# Side-chain edits in a minibinder against a sugar ABC transporter protein

The target was a Pseudomonadota protein annotated as a sugar ABC transporter, and the sequence used may represent a single domain. The site comprised its helical stretch from Ala66 to Gly84, adjoining residues through Arg91, and a loop around Pro152, with Ile6 and Arg30 nearby.

Target sequence: MGELFIWTDVDPAHDTDFNRWYDREHMAERAAIPGFAWSRRYRAASGPRPYLALYRTASLGVFESAAYQRAFGQQTEWSLTNFGRMRDTLRRVMAVSPLAGAGMGSALGLLPLGSIDAAGKAAALADGALRIDGVLALRVLTPDPALSTPLPSEDRATRVLEPVLLVDATSQAAAGEALRMLAQRLDVAASRACVFQLLWDLHADELHPAAAVAPQP

The starting point was a 64-residue, three-helix minibinder: MILKLLKMAYKLLKKMNIDPEEKEKLKKKIKEIEKEYEKSGKMSKEEEEKLYFKLVKIFRELFF

This is the structural model for those sequences.
């Protein structure tokens, strides 16, 4: 399984239109690509980047498919405008390693792990994290180096391709508790942990074949 | 249709908030593809498709 990981800030003068564009057009455009299973949007309570979008794919091979490549040739003017408003964006194409549990909650915890070694140790801690009330599921995302080429806006000198741990939870408090325990046990920086509220999700099988209409000027 | 993608590519590059030196590098890559398309007076569907994907790969790093 693959997962596209888009973590970004946006020009604050255009926050409303960014969300309108994402919600009315962009989520569906991505979920409609053959091999995509679902799109999910999150907003952080605090931190350097308030917006996270996650897209589940059947495999990493989807990101090399002709269908995925052609989607870049079909951007609307609205998409081009909002791409230009995004700031400090991290784009990673990730291999998915489910660790424990199942389901999606109203909150998501994110913990950058720093190393593959820390990602390996996280599997042994997952069942313990599930015992925290409100924690539903844990997974590790590992960036594929060939598919996660740097964005032109990224500082290549400080760029890190590192695994991240994700915690699905029923509340931000539960996600935060899990992240704090895991950061301590894995000896990774808890200050890098982020907690998000789920905004909404869209599954590919919810899309109607006749419904794709781009906004008109 | 590679001409539509070229036009879109220049528009996006103009809108991007990235280092001017990086913009110039990307602009040069786009122009090389444009020149290759223009110098072919008769381009097969296969050749045009290869240029299309070449241009798409330049922008894979810019799109989400």

Every structure and binding effect described here was a computational prediction, not a measurement. A script chose the edits, all in the binder, and applied them to the best design so far, termed the incumbent.

## 1. Lys15Ile/Arg60Glu/Phe63Lys

The Lys15Ile/Arg60Glu/Phe63Lys design had lower predicted affinity than the incumbent, the starting sequence, and was discarded. Originally, binder Lys15 hydrogen-bonded to target Thr81, while binder Arg60 and Phe63 lay against target Phe72. Isoleucine cannot make that bond, and the other edits altered charge beside an aromatic surface, but no reliable complex emerged to distinguish these effects.

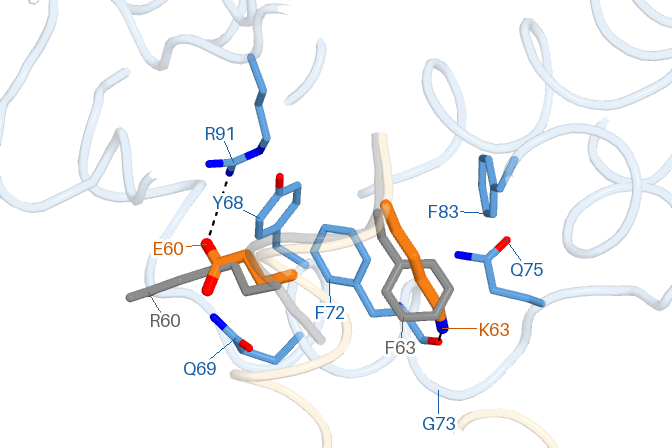
Phe63Lys and Arg60Glu near target Phe72, Gln75 and Phe83, with old side chains gray, new ones orange and target residues blue. The close-ups each come from a single predicted structure, whose polar contacts are dashed; the description keeps to bonds found in a majority of the models.

## 2. Met1Asp/Ile33Val/Phe59Met/Phe63Gln

Met1Asp/Ile33Val/Phe59Met/Phe63Gln raised predicted affinity and became the incumbent. Binder Gln63 retained phenylalanine's packing against target Phe72, Gln75 and Phe83, adding hydrogen bonds to Gln75 and the Phe72 backbone. Binder Met59 only grazed the target, and positions 1 and 33 made no lasting contact. A neutral amide plausibly suited this partly polar patch, although its contribution was not isolated.

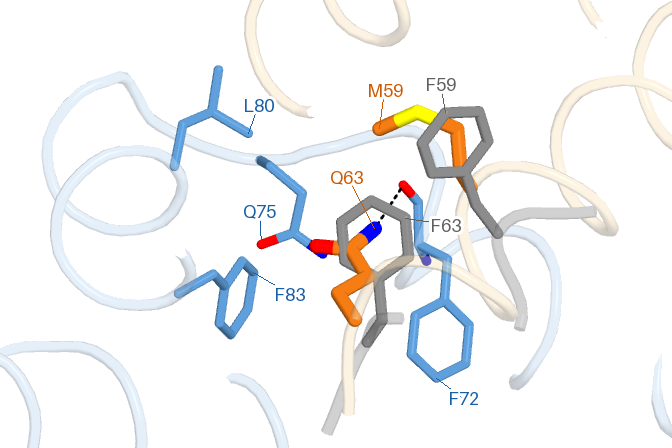
Phe63Gln and Phe59Met beside target Phe72, Gln75, Leu80 and Phe83.

## 3. Leu5Val/Asn17Pro/Glu49Gly/Gln63Lys

For Leu5Val/Asn17Pro/Glu49Gly/Gln63Lys, the predicted result was a large loss relative to the incumbent, and the binder could not be placed with confidence. The edits removed binder Glu49's salt bridge partner role with target Arg70 and replaced the hydrogen-bonding amide at binder position 63. Glycine and proline may also have disturbed the binder's backbone.

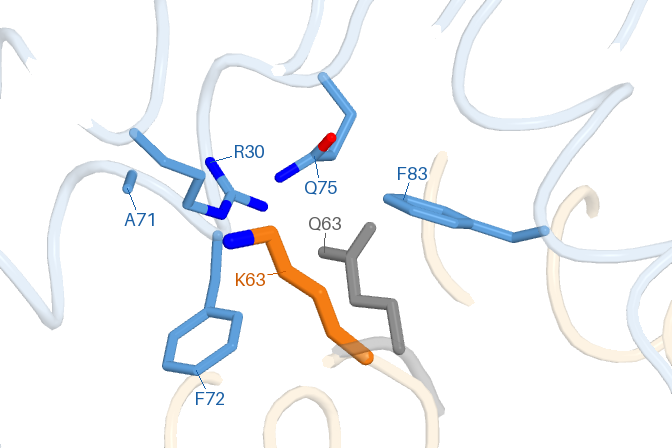
Gln63Lys near target Arg30, Phe72, Gln75 and Phe83.

## 4. Asp1Ile/Lys15Phe/Arg60Asn

Once Asp1Ile/Lys15Phe/Arg60Asn was introduced, the modelled interaction weakened sharply, leaving no dependable pose. In the incumbent, binder Lys15 rested on target Leu80 and Thr81, and binder Arg60 reached target Gln69 and Phe72. Rigid phenylalanine and short asparagine may have been poor substitutes for these long, flexible side chains.

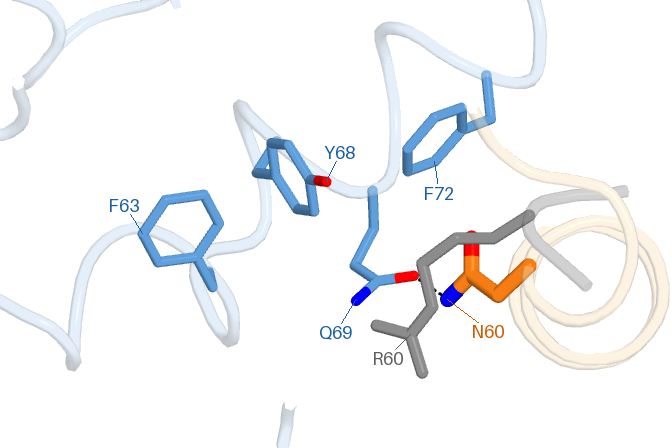
Arg60Asn near target Tyr68, Gln69 and Phe72.

## 5. Met8Trp/Ile18Val/Glu61Phe

The Met8Trp/Ile18Val/Glu61Phe design was predicted to be a much worse binder than the incumbent. Binder Met8 had fitted against target Gln75 and Leu80, while binder Ile18 covered, and Glu61 brushed, the target's Pro152 loop. Crowding by the new aromatic rings was one possible cause, but the complex was too uncertain to show it.

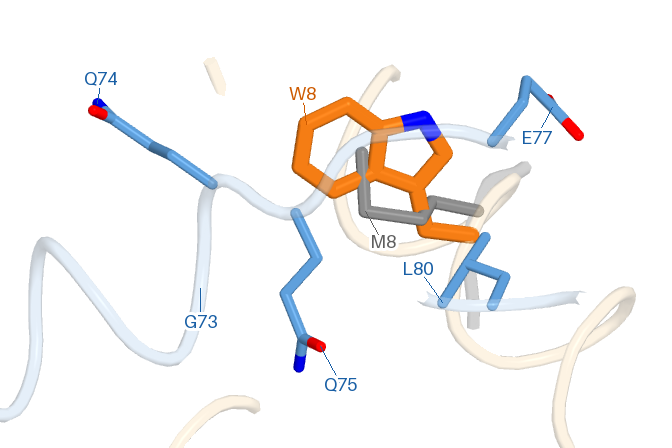
Met8Trp beside target Gly73, Gln75 and Leu80.

## 6. Lys11Arg/Asn17Ala/Arg60Trp

With Lys11Arg/Asn17Ala/Arg60Trp, predicted affinity was far lower than the incumbent's, and no convincing pose was found. Arginine preserved the charge with which binder Lys11 had paired with target Glu77, and binder Asn17 had made only glancing contacts. Tryptophan in place of binder Arg60, which had hydrogen-bonded to target Gln69, was therefore a likely but unproven cause.

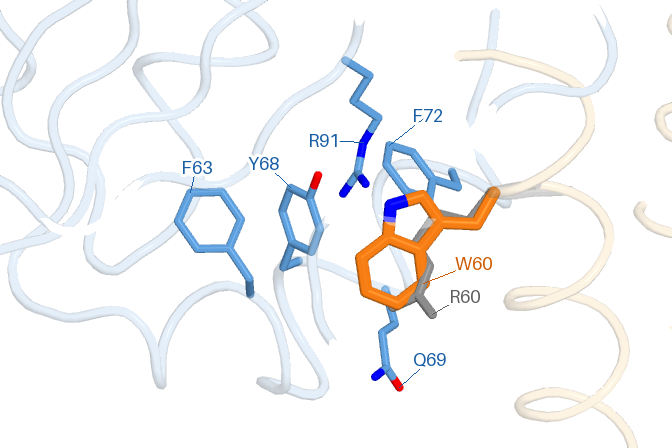
Arg60Trp near target Gln69, Phe72 and Arg91.

## 7. Glu61Leu

Glu61Leu alone produced a large rise in predicted affinity and became the incumbent. Where glutamate had only skimmed target Leu151 and Pro152, leucine packed against Thr149 and Pro152. The binder's terminal Phe64 also gained backbone hydrogen bonds to target His26 and Arg30. An aliphatic side chain probably matched the nonpolar proline ring better than a carboxylate, which is costly to strip of water, and may have helped seat the terminus.

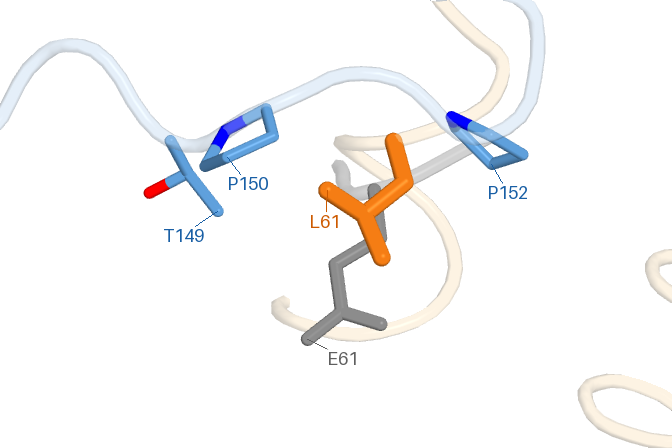
Glu61Leu beside target Thr149, Pro150 and Pro152.

## 8. Leu5Ala/Asn17Arg/Leu62Phe

The computed result for Leu5Ala/Asn17Arg/Leu62Phe was a large loss against the incumbent. Shortening binder Leu5 removed its contact with target Gly73, and binder Arg17 brought positive charge close to target Arg87. Binder Phe62 settled on target Pro152, while binder Leu61 lost its packing on that loop and Phe64 lost target Ile6. Charge repulsion and displacement by the larger ring could both have contributed.

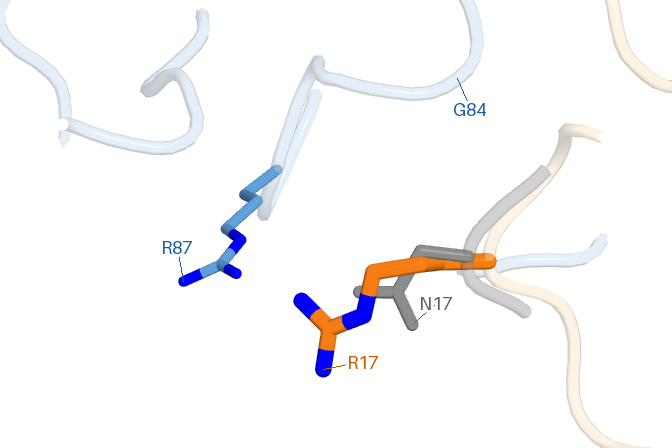
Asn17Arg near target Gly84 and Arg87.

## 9. Met16Ala/Glu46Lys/Val56Thr

After Met16Ala/Glu46Lys/Val56Thr was introduced, the predicted interaction strengthened, and this design became the incumbent. Binder Thr56 lay against target Phe72, whereas valine had touched Gln69. Binder Ala16 gave up methionine's packing on target Phe83, and position 46 remained off the interface. Elsewhere, binder Glu22, Tyr52 and Arg60 gained packing on target Pro152, Arg70 and Arg91, respectively, while binder Leu61 left target Thr149. This suggested a small resettling of the binder, attributable to no single edit.

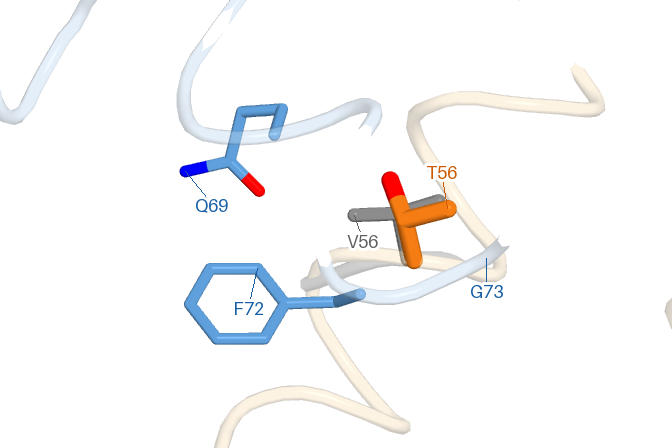
Val56Thr beside target Gln69, Phe72 and Gly73.

## 10. Ser40Ala/Lys45Glu/Glu49Asp

Ser40Ala/Lys45Glu/Glu49Asp was predicted to bind about as well as the incumbent, which was retained. Binder positions 40 and 45 had no stable target contact before or after. The shorter Asp49 scarcely reached target Arg70, suggesting that glutamate's salt bridge was dispensable in this setting.

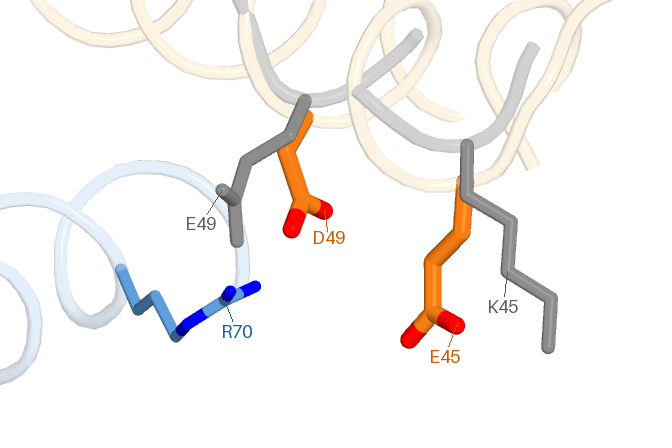
Glu49Asp and Lys45Glu, shown with target Arg70.

## 11. Tyr52Met/Arg60Gln/Phe64Tyr

Tyr52Met/Arg60Gln/Phe64Tyr had lower predicted affinity than the incumbent. Binder Met52 lost tyrosine's contact with target Arg70, from which binder Glu49 and Phe53 also separated. Binder Gln60 still touched target Phe72 but lacked arginine's hydrogen bond to target Thr149. Binder Tyr64 kept the hydrophobic contacts of phenylalanine but not its backbone hydrogen bonds to target His26 and Arg30, perhaps because the added hydroxyl shifted the residue. Any of these losses might have mattered.

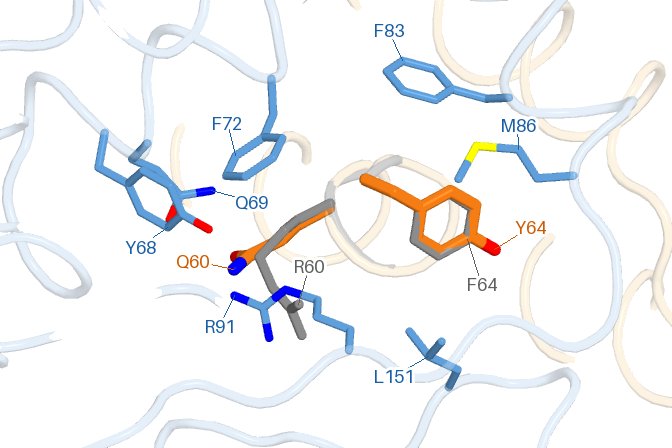
Phe64Tyr and Arg60Gln near target Phe72, Phe83, Met86, Arg91 and Leu151.

## 12. Lys14Arg

Lys14Arg left predicted affinity essentially level with that of the incumbent, which stayed in place. Neither side chain engaged the target persistently, and the charge was conserved.

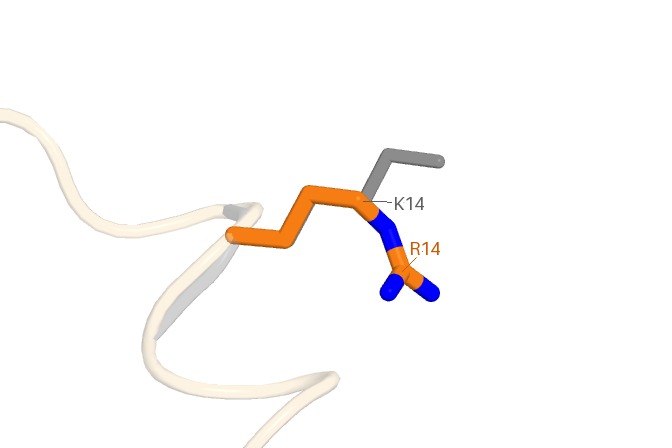
Lys14Arg, with no target residue near enough to be drawn.

## 13. Leu12Met/Glu22Asn/Thr56Leu/Leu61Met

For Leu12Met/Glu22Asn/Thr56Leu/Leu61Met, the prediction was a loss of binding relative to the incumbent. Binder Met12 kept leucine's contact with target Leu80 but lost Phe83. Binder Asn22 hydrogen-bonded to the backbone of target Pro152, and Met61 still packed on that proline. Binder Leu56 spread across target Gln69, Arg70 and Phe72, while binder Met8, Lys15 and Tyr52 each lost packing. The bulkier residue at 56 may have shifted the helices, offsetting the new contacts.

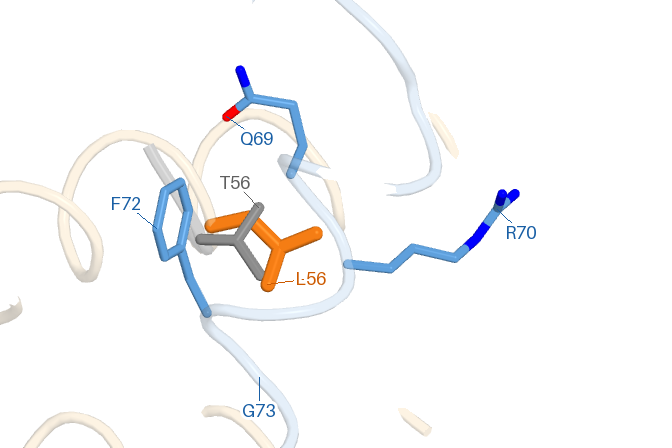
Thr56Leu beside target Gln69, Arg70, Phe72 and Gly73.

## 14. Ser44Asp

With Ser44Asp introduced, the modelled interaction persisted largely unaltered, and the incumbent was kept. This binder loop position made no lasting target contact as either residue, so the added charge apparently mattered little.

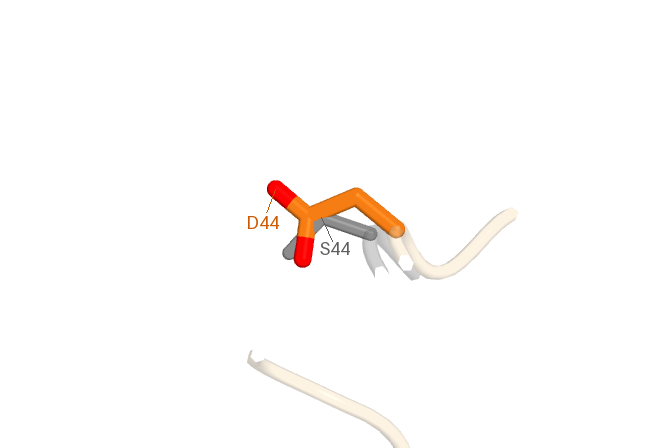
Ser44Asp, with no target residue within drawing range.

## 15. Lys15Arg/Arg60Lys/Gln63Arg

The Lys15Arg/Arg60Lys/Gln63Arg design was predicted to bind far worse than the incumbent and yielded no trustworthy pose. The first two edits conserved charge but reshaped the binder's hydrogen-bond donors to target Thr81 and Thr149. The third replaced an amide bonded to the target's Phe72 backbone with a cation. Like both Lys63 designs, this suggested that positive charge was unwelcome there, although it was never tested alone.

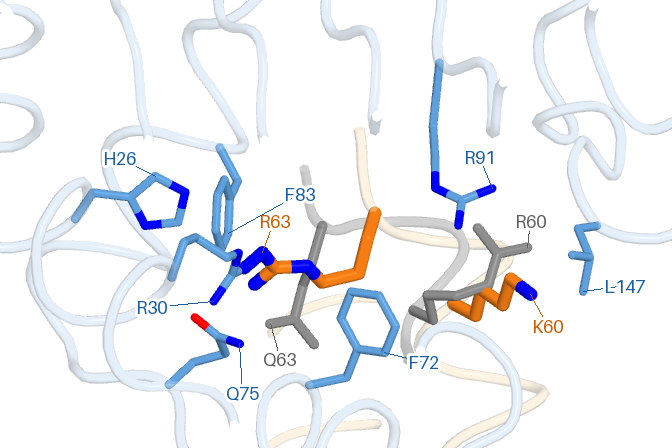
Gln63Arg and Arg60Lys near target Arg30, Phe72, Gln75, Phe83 and Arg91.

## The resulting design and the preferences of the site

Design 9 was the best overall, with a confidently modelled interface and far stronger predicted binding than the start. It combined Met1Asp/Ile33Val/Phe59Met/Phe63Gln, Glu61Leu and Met16Ala/Glu46Lys/Val56Thr.

Final sequence: DILKLLKMAYKLLKKANIDPEEKEKLKKKIKEVEKEYEKSGKMSKKEEEKLYFKLTKIMRLLQF

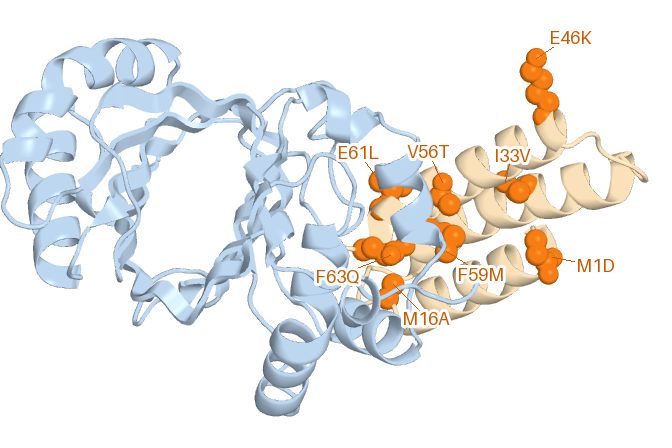
The final complex, with the target pale blue, the binder pale orange and side chains that differ from the start as orange spheres.

The predictions favored leucine at binder position 61 against target Pro152, the only gain traced to a single edit. They also favored, on evidence from combined edits, a neutral amide at 63 for the target's Phe72 backbone, a compact residue at 56, and Phe64 among target Ile6, Phe83, Met86 and Leu151. Binder Leu5, Met8 and Leu12 supplied nonpolar cover from target Gly73 to Phe83, Lys11 paired with target Glu77, and Tyr52 and Phe53 lay against target Arg70. Long, basic Lys15 and Arg60 appeared worth keeping, since every design replacing either fared worse.

Binder positions 14, 40, 44 and 45 tolerated the edits tried, as did shortening Glu49 to aspartate. With the caveat that these edits came in groups, the predictions argued against positive charge at binder positions 17 and 63, and against new aromatic bulk at 8, 15, 60, 61 and 62.